# Designing a minibinder against a copper(I)-binding protein

The target was a copper(I)-binding protein from Limibacillus halophilus.

Target sequence: MRPMFSFFAAVLLLAATQAMASDLSTNNAWSRVTMGAGHTGAVFLEITNQSQEPRRLVSAETSLAERAEVHSNEMVDGVMKMRRMEEIEIPAGETVTLEPGGLHVMLFGLTQALKEGEHFDVKLMFDDGAEVTATVMVMPIGHMGGAMDGHMGNHSGSSHTTN

Starting binder sequence: EPPKLVEVDGHKFKVQLIEDRKKYVVFRIITEKGNILDVQLPNEAKKLSAMDIVTYYYSILLKQ

The two are predicted to dock like this:
């Protein structure tokens, strides 16, 4: 009789390889219209970590910018302060929102204007080597976030009348 | 309106809404060296914070 132990060990190793798939995701990625080449953009989105470990966003890139950085805004003694962040932690099972007045991705040295109704990709890179691509929708200058259903279709300037 | 102070990576800027018209607004951005950049935007831009305005023009402001 051949020992059953060696065959059983090989089966267990194959089963262990399936635990790591697709546990980072993004949602509601947007940016505002910008002026042309050489200008700065900002990207806002939601990042969800469905894994059991904290994950850390450490860098970003897009073909539309020379460089991208993660930044934080904070109000300190009545002064809004922005600083570069080395990383953003996404706790296990949580969603972190990058939004105006808080965390965001800065795009430096845009290669072209970001135009309303267009979209572009931003690749997000994590400390464990994971990469997630977000499709960023370019929104009107007055956009502050929220649902994008009305902006993905024929969006007219209903916000023009806010005074 | 009094100018609002913002700081980006240690650089201070003052931002002031100086015109508020039906079709457009004008923001004045003042650098630490006292240089002034006046920018005209669609009226909807008055929803933007002072930091949003500085972010929007950051690359130009670095050259001041």
């Amino acid at each position: 009789m051949r020992p059953m132990f060696s065959f059983f060990a090989a089966v267990l190793l194959l089963a262990a390889t399936q635990a790591m798939a697709s546990d980072l995701s993004t949602n509601n990625a947007w940016s505002r219209v910008t002026m042309g080449a050489g200008h700065t953009g900002a990207v806002f989105l939601e990042i969800t970590n469905q894994s059991q470990e904290p994950r850390r966003l450490v860098s970003a890139e897009t073909s539309l910018a020379e460089r991208a950085e993660v930044h934080s805004n904070e109000m300190v003694d009545g002064v809004m302060k922005m600083r570069r962040m080395e990383e953003i932690e996404i706790p296990a099972g949580e969603t972190v929102t990058l939004e105006p007045g808080g965390l965001h991705v800065m795009l430096f040295g845009l290669t072209q204007a970001l135009k309303e109704g267009e979209h572009f990709d931003v690749k997000l890179m994590f400390d464990d080597g994971a990469e997630v691509t977000a499709t960023v929708m370019v929104m009107p200058i007055g956009h502050m976030g929220g649902a994008m259903d009305g902006h993905m279709g024929n969006h007219s300037g209903s916000s023009h009348t806010t005074n | 309106e009094p100018p609002k102070l913002v700081e980006v990576d240690g650089h201070k800027f003052k931002v002031q809404l100086i015109e508020d018209r039906k079709k457009y607004v004008v923001f004045r951005i003042i650098t630490e060296k006292g240089n002034i950049l006046d920018v005209q935007l669609p009226n909807e831009a008055k929803k933007l914070s002072a930091m949003d305005i500085v972010t929007y023009y950051y690359s130009i402001l670095l050259k001041q």

Nothing was measured in a laboratory; every structure and every effect on binding was a computed prediction.

## Step 1: E44K

The E44K form of the binder was predicted to grip the target about as tightly as the starting design. The loop glutamate had only brushed the target's I141 and G142, and lysine brushed G142 alone, so charge seemed to matter little here. The starting design remained the reference, the best design so far and the basis for the next change.

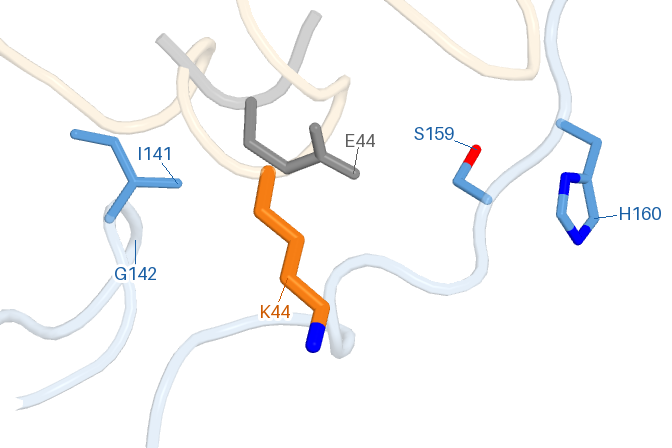
E44K near target I141 and G142, with the old side chain gray, the new one orange and target residues blue. Here and below, any dashes link polar atoms that lie close in one sampled model; the discussion ignores those that don't recur across predictions.

## Step 2: A45M

With the reference as the baseline, A45M lowered predicted affinity. The loop alanine had rested against target I141, whereas the variant could not be placed reliably. Methionine may have been too long for so close an approach, and it was dropped.

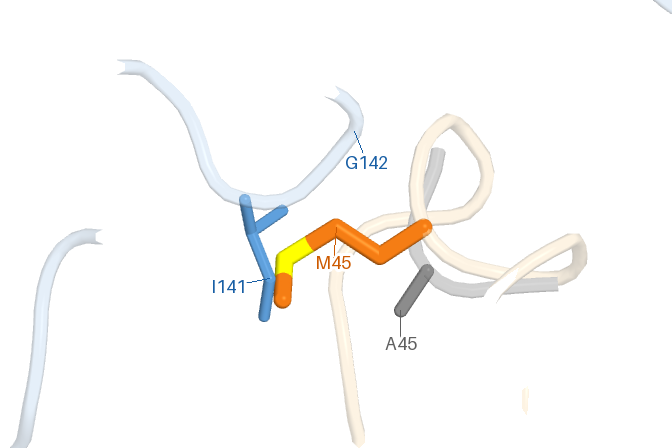
A45M laid onto the reference pose, beside target I141 and G142.

## Step 3: L5Q, E7R and V8I

The binder was altered by L5Q, E7R and V8I, and its predicted grip was greatly loosened. All three lay in its first strand. L5 had touched target V79 and V8 target M82, while E7 lay against target K81 and formed backbone hydrogen bonds with M80 and M82.

The variant had no dependable pose and was discarded. Arginine beside a lysine, or polar glutamine beside a valine, could have disturbed the strand pairing, but no single change could be blamed.

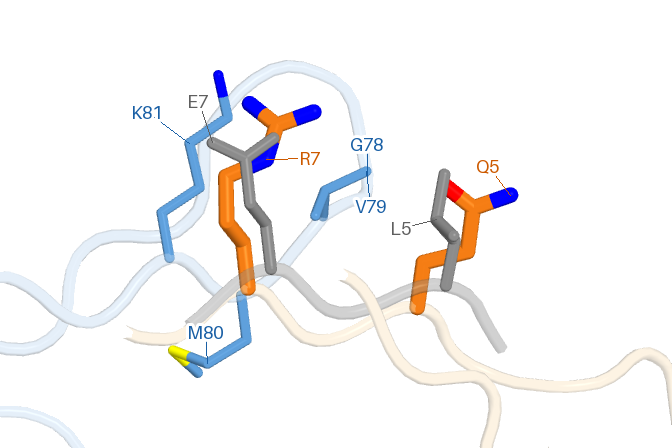
E7R and L5Q with target G78, V79, M80 and K81.

## Step 4: P42Y

The P42Y form was predicted to grip the target far less tightly. Proline, in the binder's fourth strand, had packed against target I141; with tyrosine, the binder's placement became uncertain. A compact, rigid ring probably suited this spot better than a large aromatic one. Proline stayed.

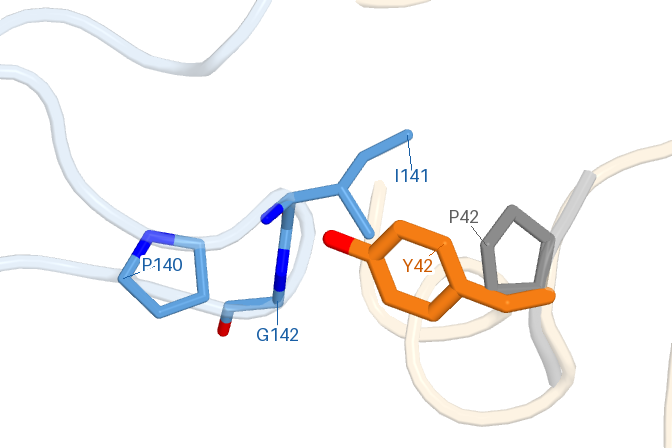
P42Y laid onto the reference pose, near target P140, I141 and G142.

## Step 5: I60A

Against the reference, I60A kept predicted affinity near baseline. The helix isoleucine had leaned on target H39, and alanine made no lasting contact. That interaction apparently contributed little, and the reference was unchanged.

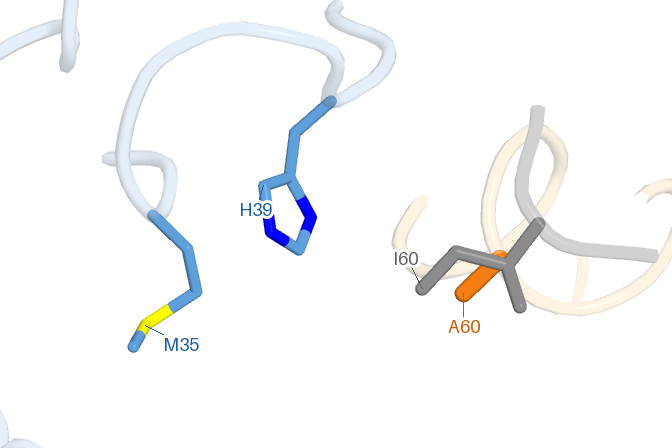
I60A with target M35 and H39.

## Step 6: Y56V, Y57V and S59T

The binder's helix was altered by Y56V, Y57V and S59T, and its modelled grip was loosened. Y56 had hydrogen-bonded to the backbone of target V33 and touched V33, T34 and I141, while Y57 lay against target M35. Both valines merely grazed the target. Threonine preserved serine's hydrogen bonds to target T40.

Reduced packing was one possible cause. Another was the addition of three beta-branched residues, which helices tend to disfavor. The set was rejected.

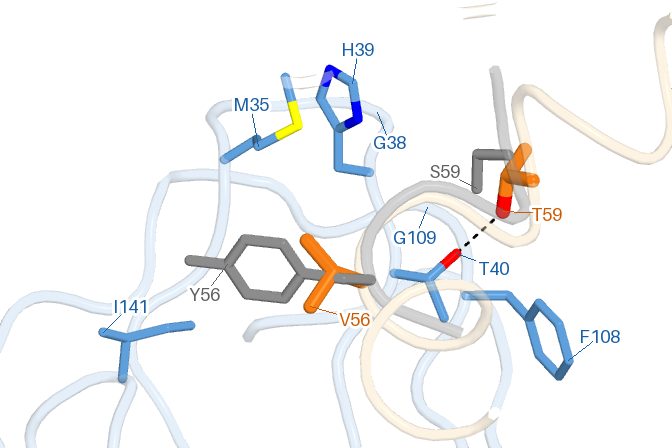
Y56V and S59T with target M35, H39, T40 and I141.

## Step 7: L48D

The L48D form was expected to hold the target less tightly. The loop leucine had nestled against target R32 and I141. With aspartate, the binder took a different pose, in which residue 48 hydrogen-bonded to target T40. Those polar bonds apparently did not make up for the lost hydrophobic arrangement, and leucine was retained.

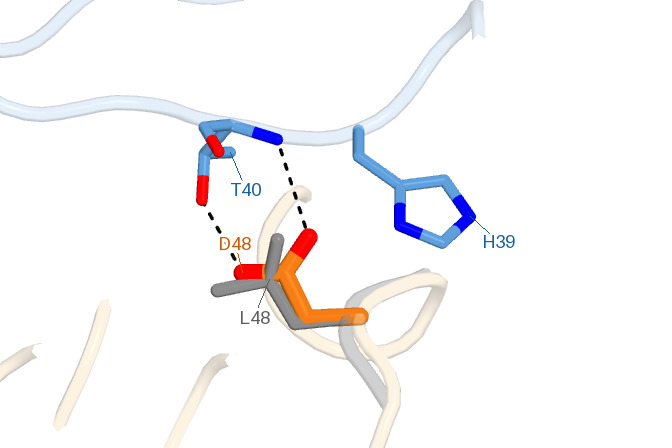
L48D near target H39 and T40, with the old binder laid onto the new pose.

## Step 8: M51Y

Relative to the reference, M51Y lowered computed affinity. The helix methionine had lain across target M80, K81 and M82. Tyrosine kept M80 and M82, lost K81, and touched and hydrogen-bonded to target H104. Elsewhere, binder L5 gained a backbone hydrogen bond with target M80, while binder D9 came near the like charge of target E69.

Flexible methionine perhaps fitted this methionine-rich surface better than a flat ring, despite the added hydrogen bonds. The change was not kept.

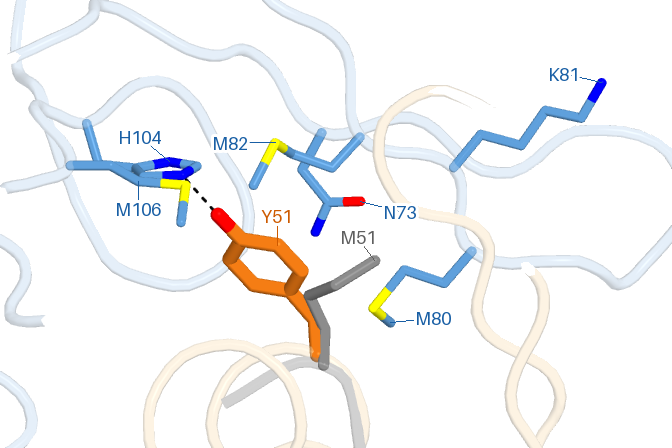
M51Y with target M80, K81, M82 and H104.

## Step 9: V6Q, N43D and L48F

The binder was altered by V6Q, N43D and L48F, and its predicted grip stayed about as it was. Strand residue V6 had skimmed target V79 and M80, but glutamine made no steady contact, and loop position 43 made none before or after. The pose changed, taking residue 48 from target R32 and I141 to T40 and M106. A similar outcome thus concealed a different interface. The reference stood.

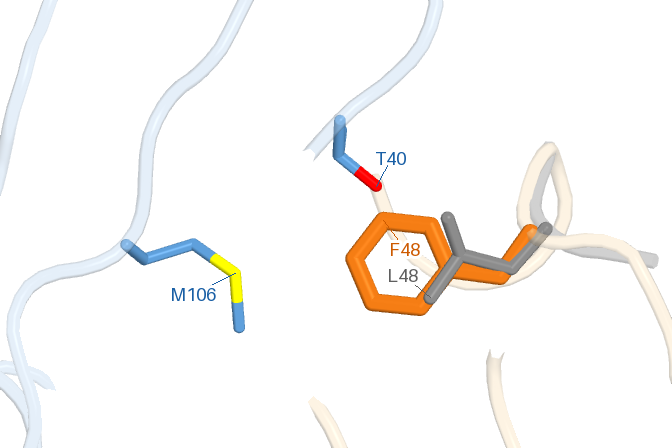
L48F near target T40 and M106, with the old binder laid onto the new pose.

## Step 10: E7G

The E7G form was predicted to grip much less tightly. E7 had paired with the backbone of target M80 and M82 and lain alongside K81; the variant found no reliable pose. Glycine can make the same backbone bonds, but it is a poor strand former and has no side chain to pack. Either shortcoming could have undermined the pairing, and glutamate was retained.

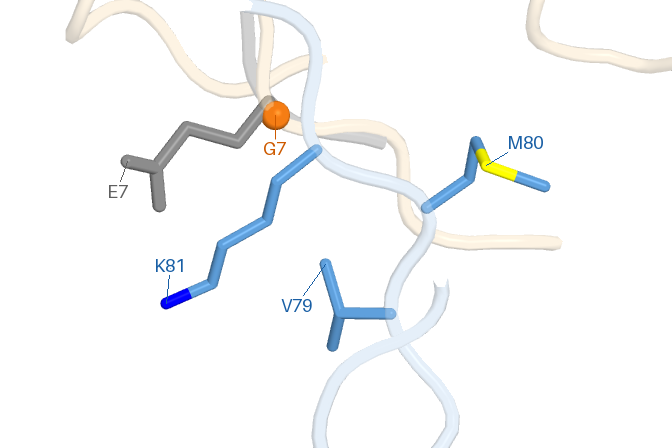
E7G laid onto the reference pose, beside target V79, M80 and K81.

## Step 11: V6I, Y56E and Y58L

With the reference as the baseline, V6I, Y56E and Y58L left predicted affinity roughly level. Strand position 6 lost its faint contacts, and the binder sat differently. Helix residue 56 left target V33, T34 and I141 for M82 and H104, hydrogen-bonding to the histidine. Residue 58 moved from target T40, M106 and F108 to R32 and I141. The result therefore said little about these side chains in the original pose, and none was adopted.

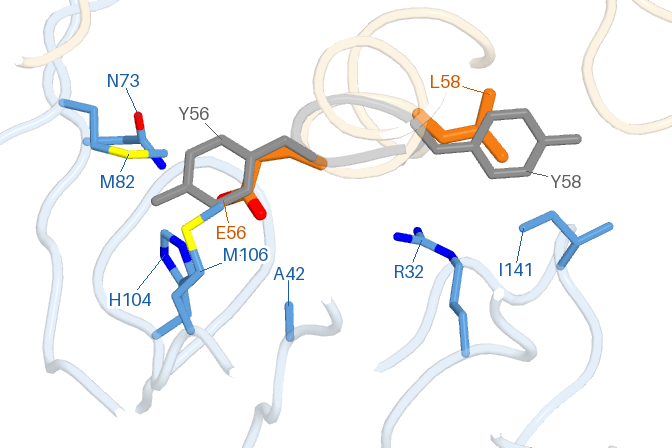
Y56E and Y58L with target R32, M82, H104 and I141, the old binder laid onto the new pose.

## Step 12: L41D, L48Y and M51F

The binder was altered by L41D, L48Y and M51F, which loosened its computed grip. The pose shifted again. Strand residue 41 gave up target I141 and only grazed M82. Loop residue 48 exchanged target R32 and I141 for T40 and F108, and helix residue 51 left the target's M80 to M82 stretch for M35 and I141. The new charge or the added rings might have spoiled the original fit, but their effects could not be separated. All three were dropped.

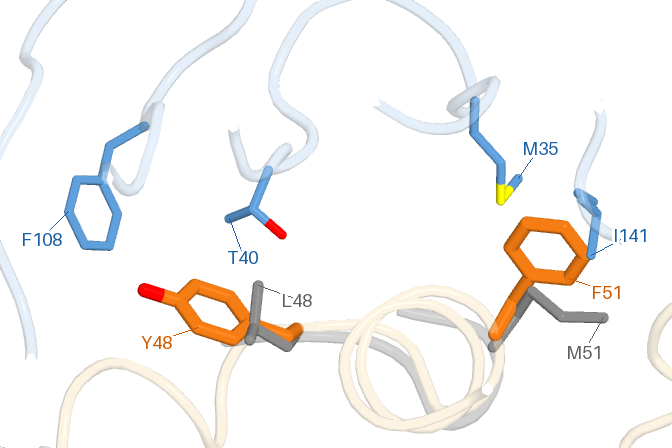
M51F and L48Y with target M35, T40, F108 and I141, the old binder laid onto the new pose.

## Step 13: L48F

The L48F form was predicted to hold the target far less tightly. Leucine's contacts with target R32 and I141 gave way to an uncertain placement, suggesting that the ring fitted poorly there. In step 9, the accompanying changes may have offset this by favoring another pose. Leucine stayed.

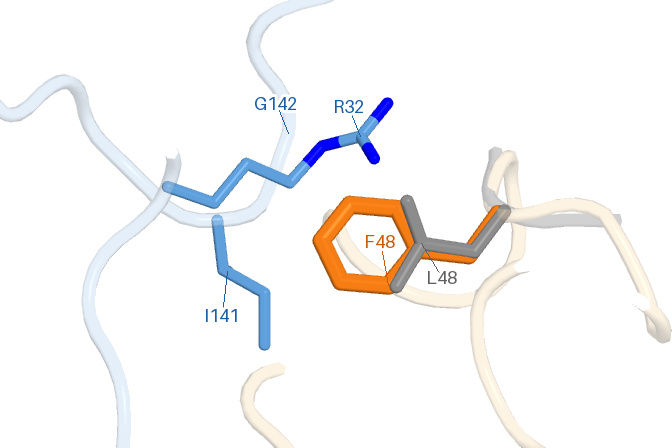
L48F laid onto the reference pose, near target R32, I141 and G142.

## Step 14: K47D

Compared with the reference, K47D kept expected affinity close to baseline. The loop lysine had only skimmed target G142 and M144, and aspartate made no steady contact. As at position 44, reversing a charge at the rim seemed to matter little, and the change was not adopted.

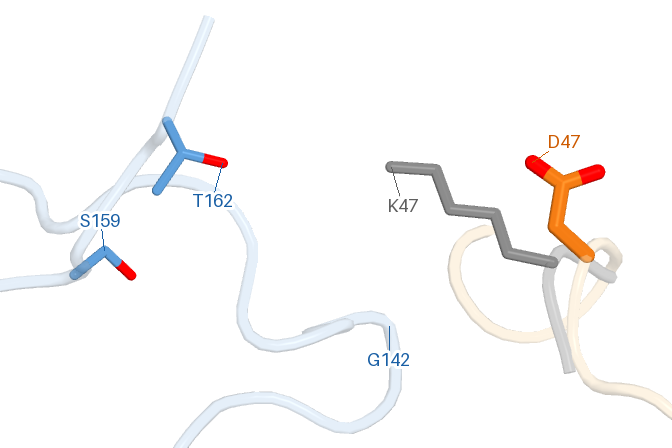
K47D with target G142, S159 and T162.

## Step 15: Y56L

The binder was altered by Y56L, and its predicted grip was greatly tightened. In the helix, leucine kept tyrosine's contact with target T34 but lost those with V33 and I141, including the hydrogen bond to the V33 backbone. Binder D9 gained a hydrogen bond to target H71, while also approaching the like-charged E69.

These contacts did not readily explain so large a gain. Leucine, smaller than tyrosine and a better helix former than valine, may have let the helix settle more comfortably. This design became the reference.

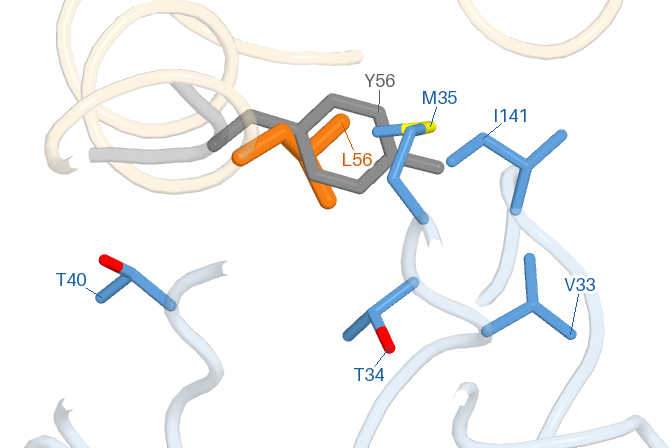
Y56L with target V33, T34, M35 and I141.

## Step 16: T55I

The T55I form was predicted to grip more tightly than the new reference. The helix threonine had touched target M106, and isoleucine reached M82 as well. Replacing a hydroxyl group with more hydrocarbon plausibly suited these two methionines. Nearby, binder S59 traded its hydrogen bonds with target T40 for one with H39, and binder I60 gained contact with target M35. T55I joined Y56L in the reference.

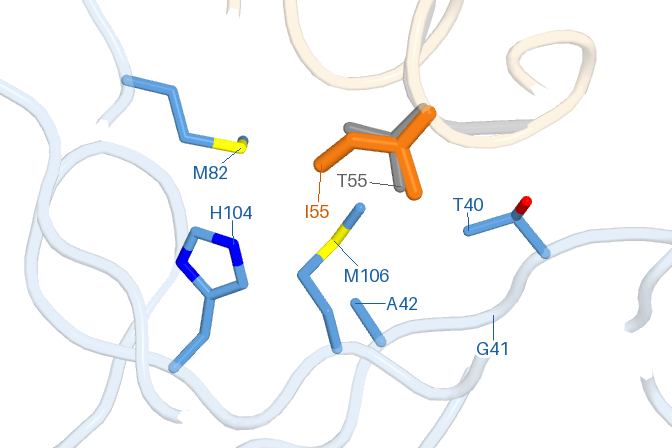
T55I with target T40, M82 and M106.

## Step 17: P3V, S49P and D52E

With the updated reference as the baseline, P3V, S49P and D52E raised predicted affinity. Loop position 3 had no steady target contact in either form. At loop position 49, proline met target M144, where serine had made no lasting contact. In the helix, the longer E52 preserved the salt bridge to target R32 and also packed against it. Binder I55 gained contact with target G41, and binder L56 with target I141.

The added packing offered a plausible explanation, although no change was tested alone. All three were kept.

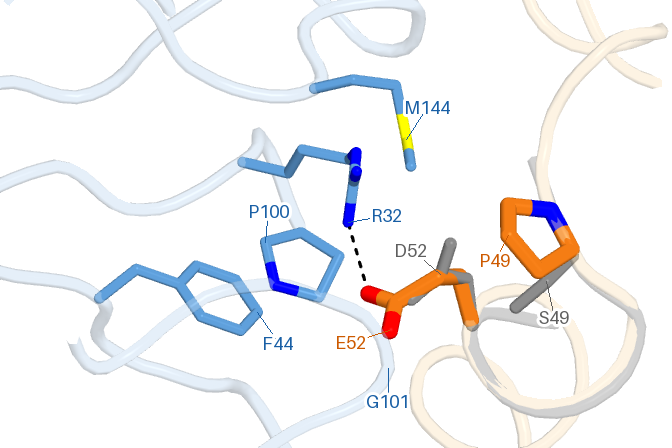
D52E and S49P with target R32, F44 and M144.

## The resulting design

The best design carried P3V, S49P, D52E, T55I and Y56L. It was predicted to bind far more tightly than the starting binder, with a confidently modelled interface.

Final binder sequence: EPVKLVEVDGHKFKVQLIEDRKKYVVFRIITEKGNILDVQLPNEAKKLPAMEIVILYYSILLKQ

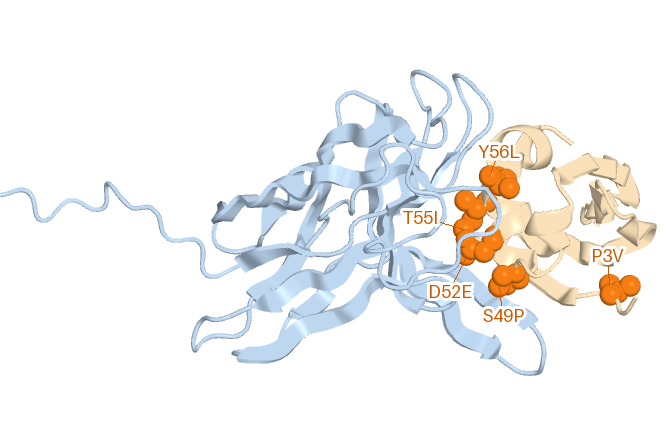
The whole final complex, with the target pale blue, the binder pale orange and side chains that differ from the start as orange spheres.

## What this target wanted from a binder

The predictions favored a binder strand, from L5 to the adjoining D9, running along target V79 to R84 and secured by backbone hydrogen bonds. Glutamate at position 7, beside target K81, was strongly preferred to glycine. Around target I141, they favored compact or aliphatic binder residues: P42, A45 and L48.

On the binder's helix, they favored flexible M51 and hydrophobic I55 against the target's methionine patch of M80, M82 and M106, and leucine over tyrosine at position 56. The best design also paired acidic E52 with target R32, set P49 against target M144, and used Y57 to I60 to cover target M35, H39, T40 and F108.

The predictions argued against glycine at binder position 7, bulky replacements at 42 and 45, aspartate or a lone aromatic substitution at 48, and tyrosine at 51. Charge reversals at 44 and 47 made little difference. Overall, they favored well-fitting nonpolar side chains over added bulk or extra hydrogen bonds.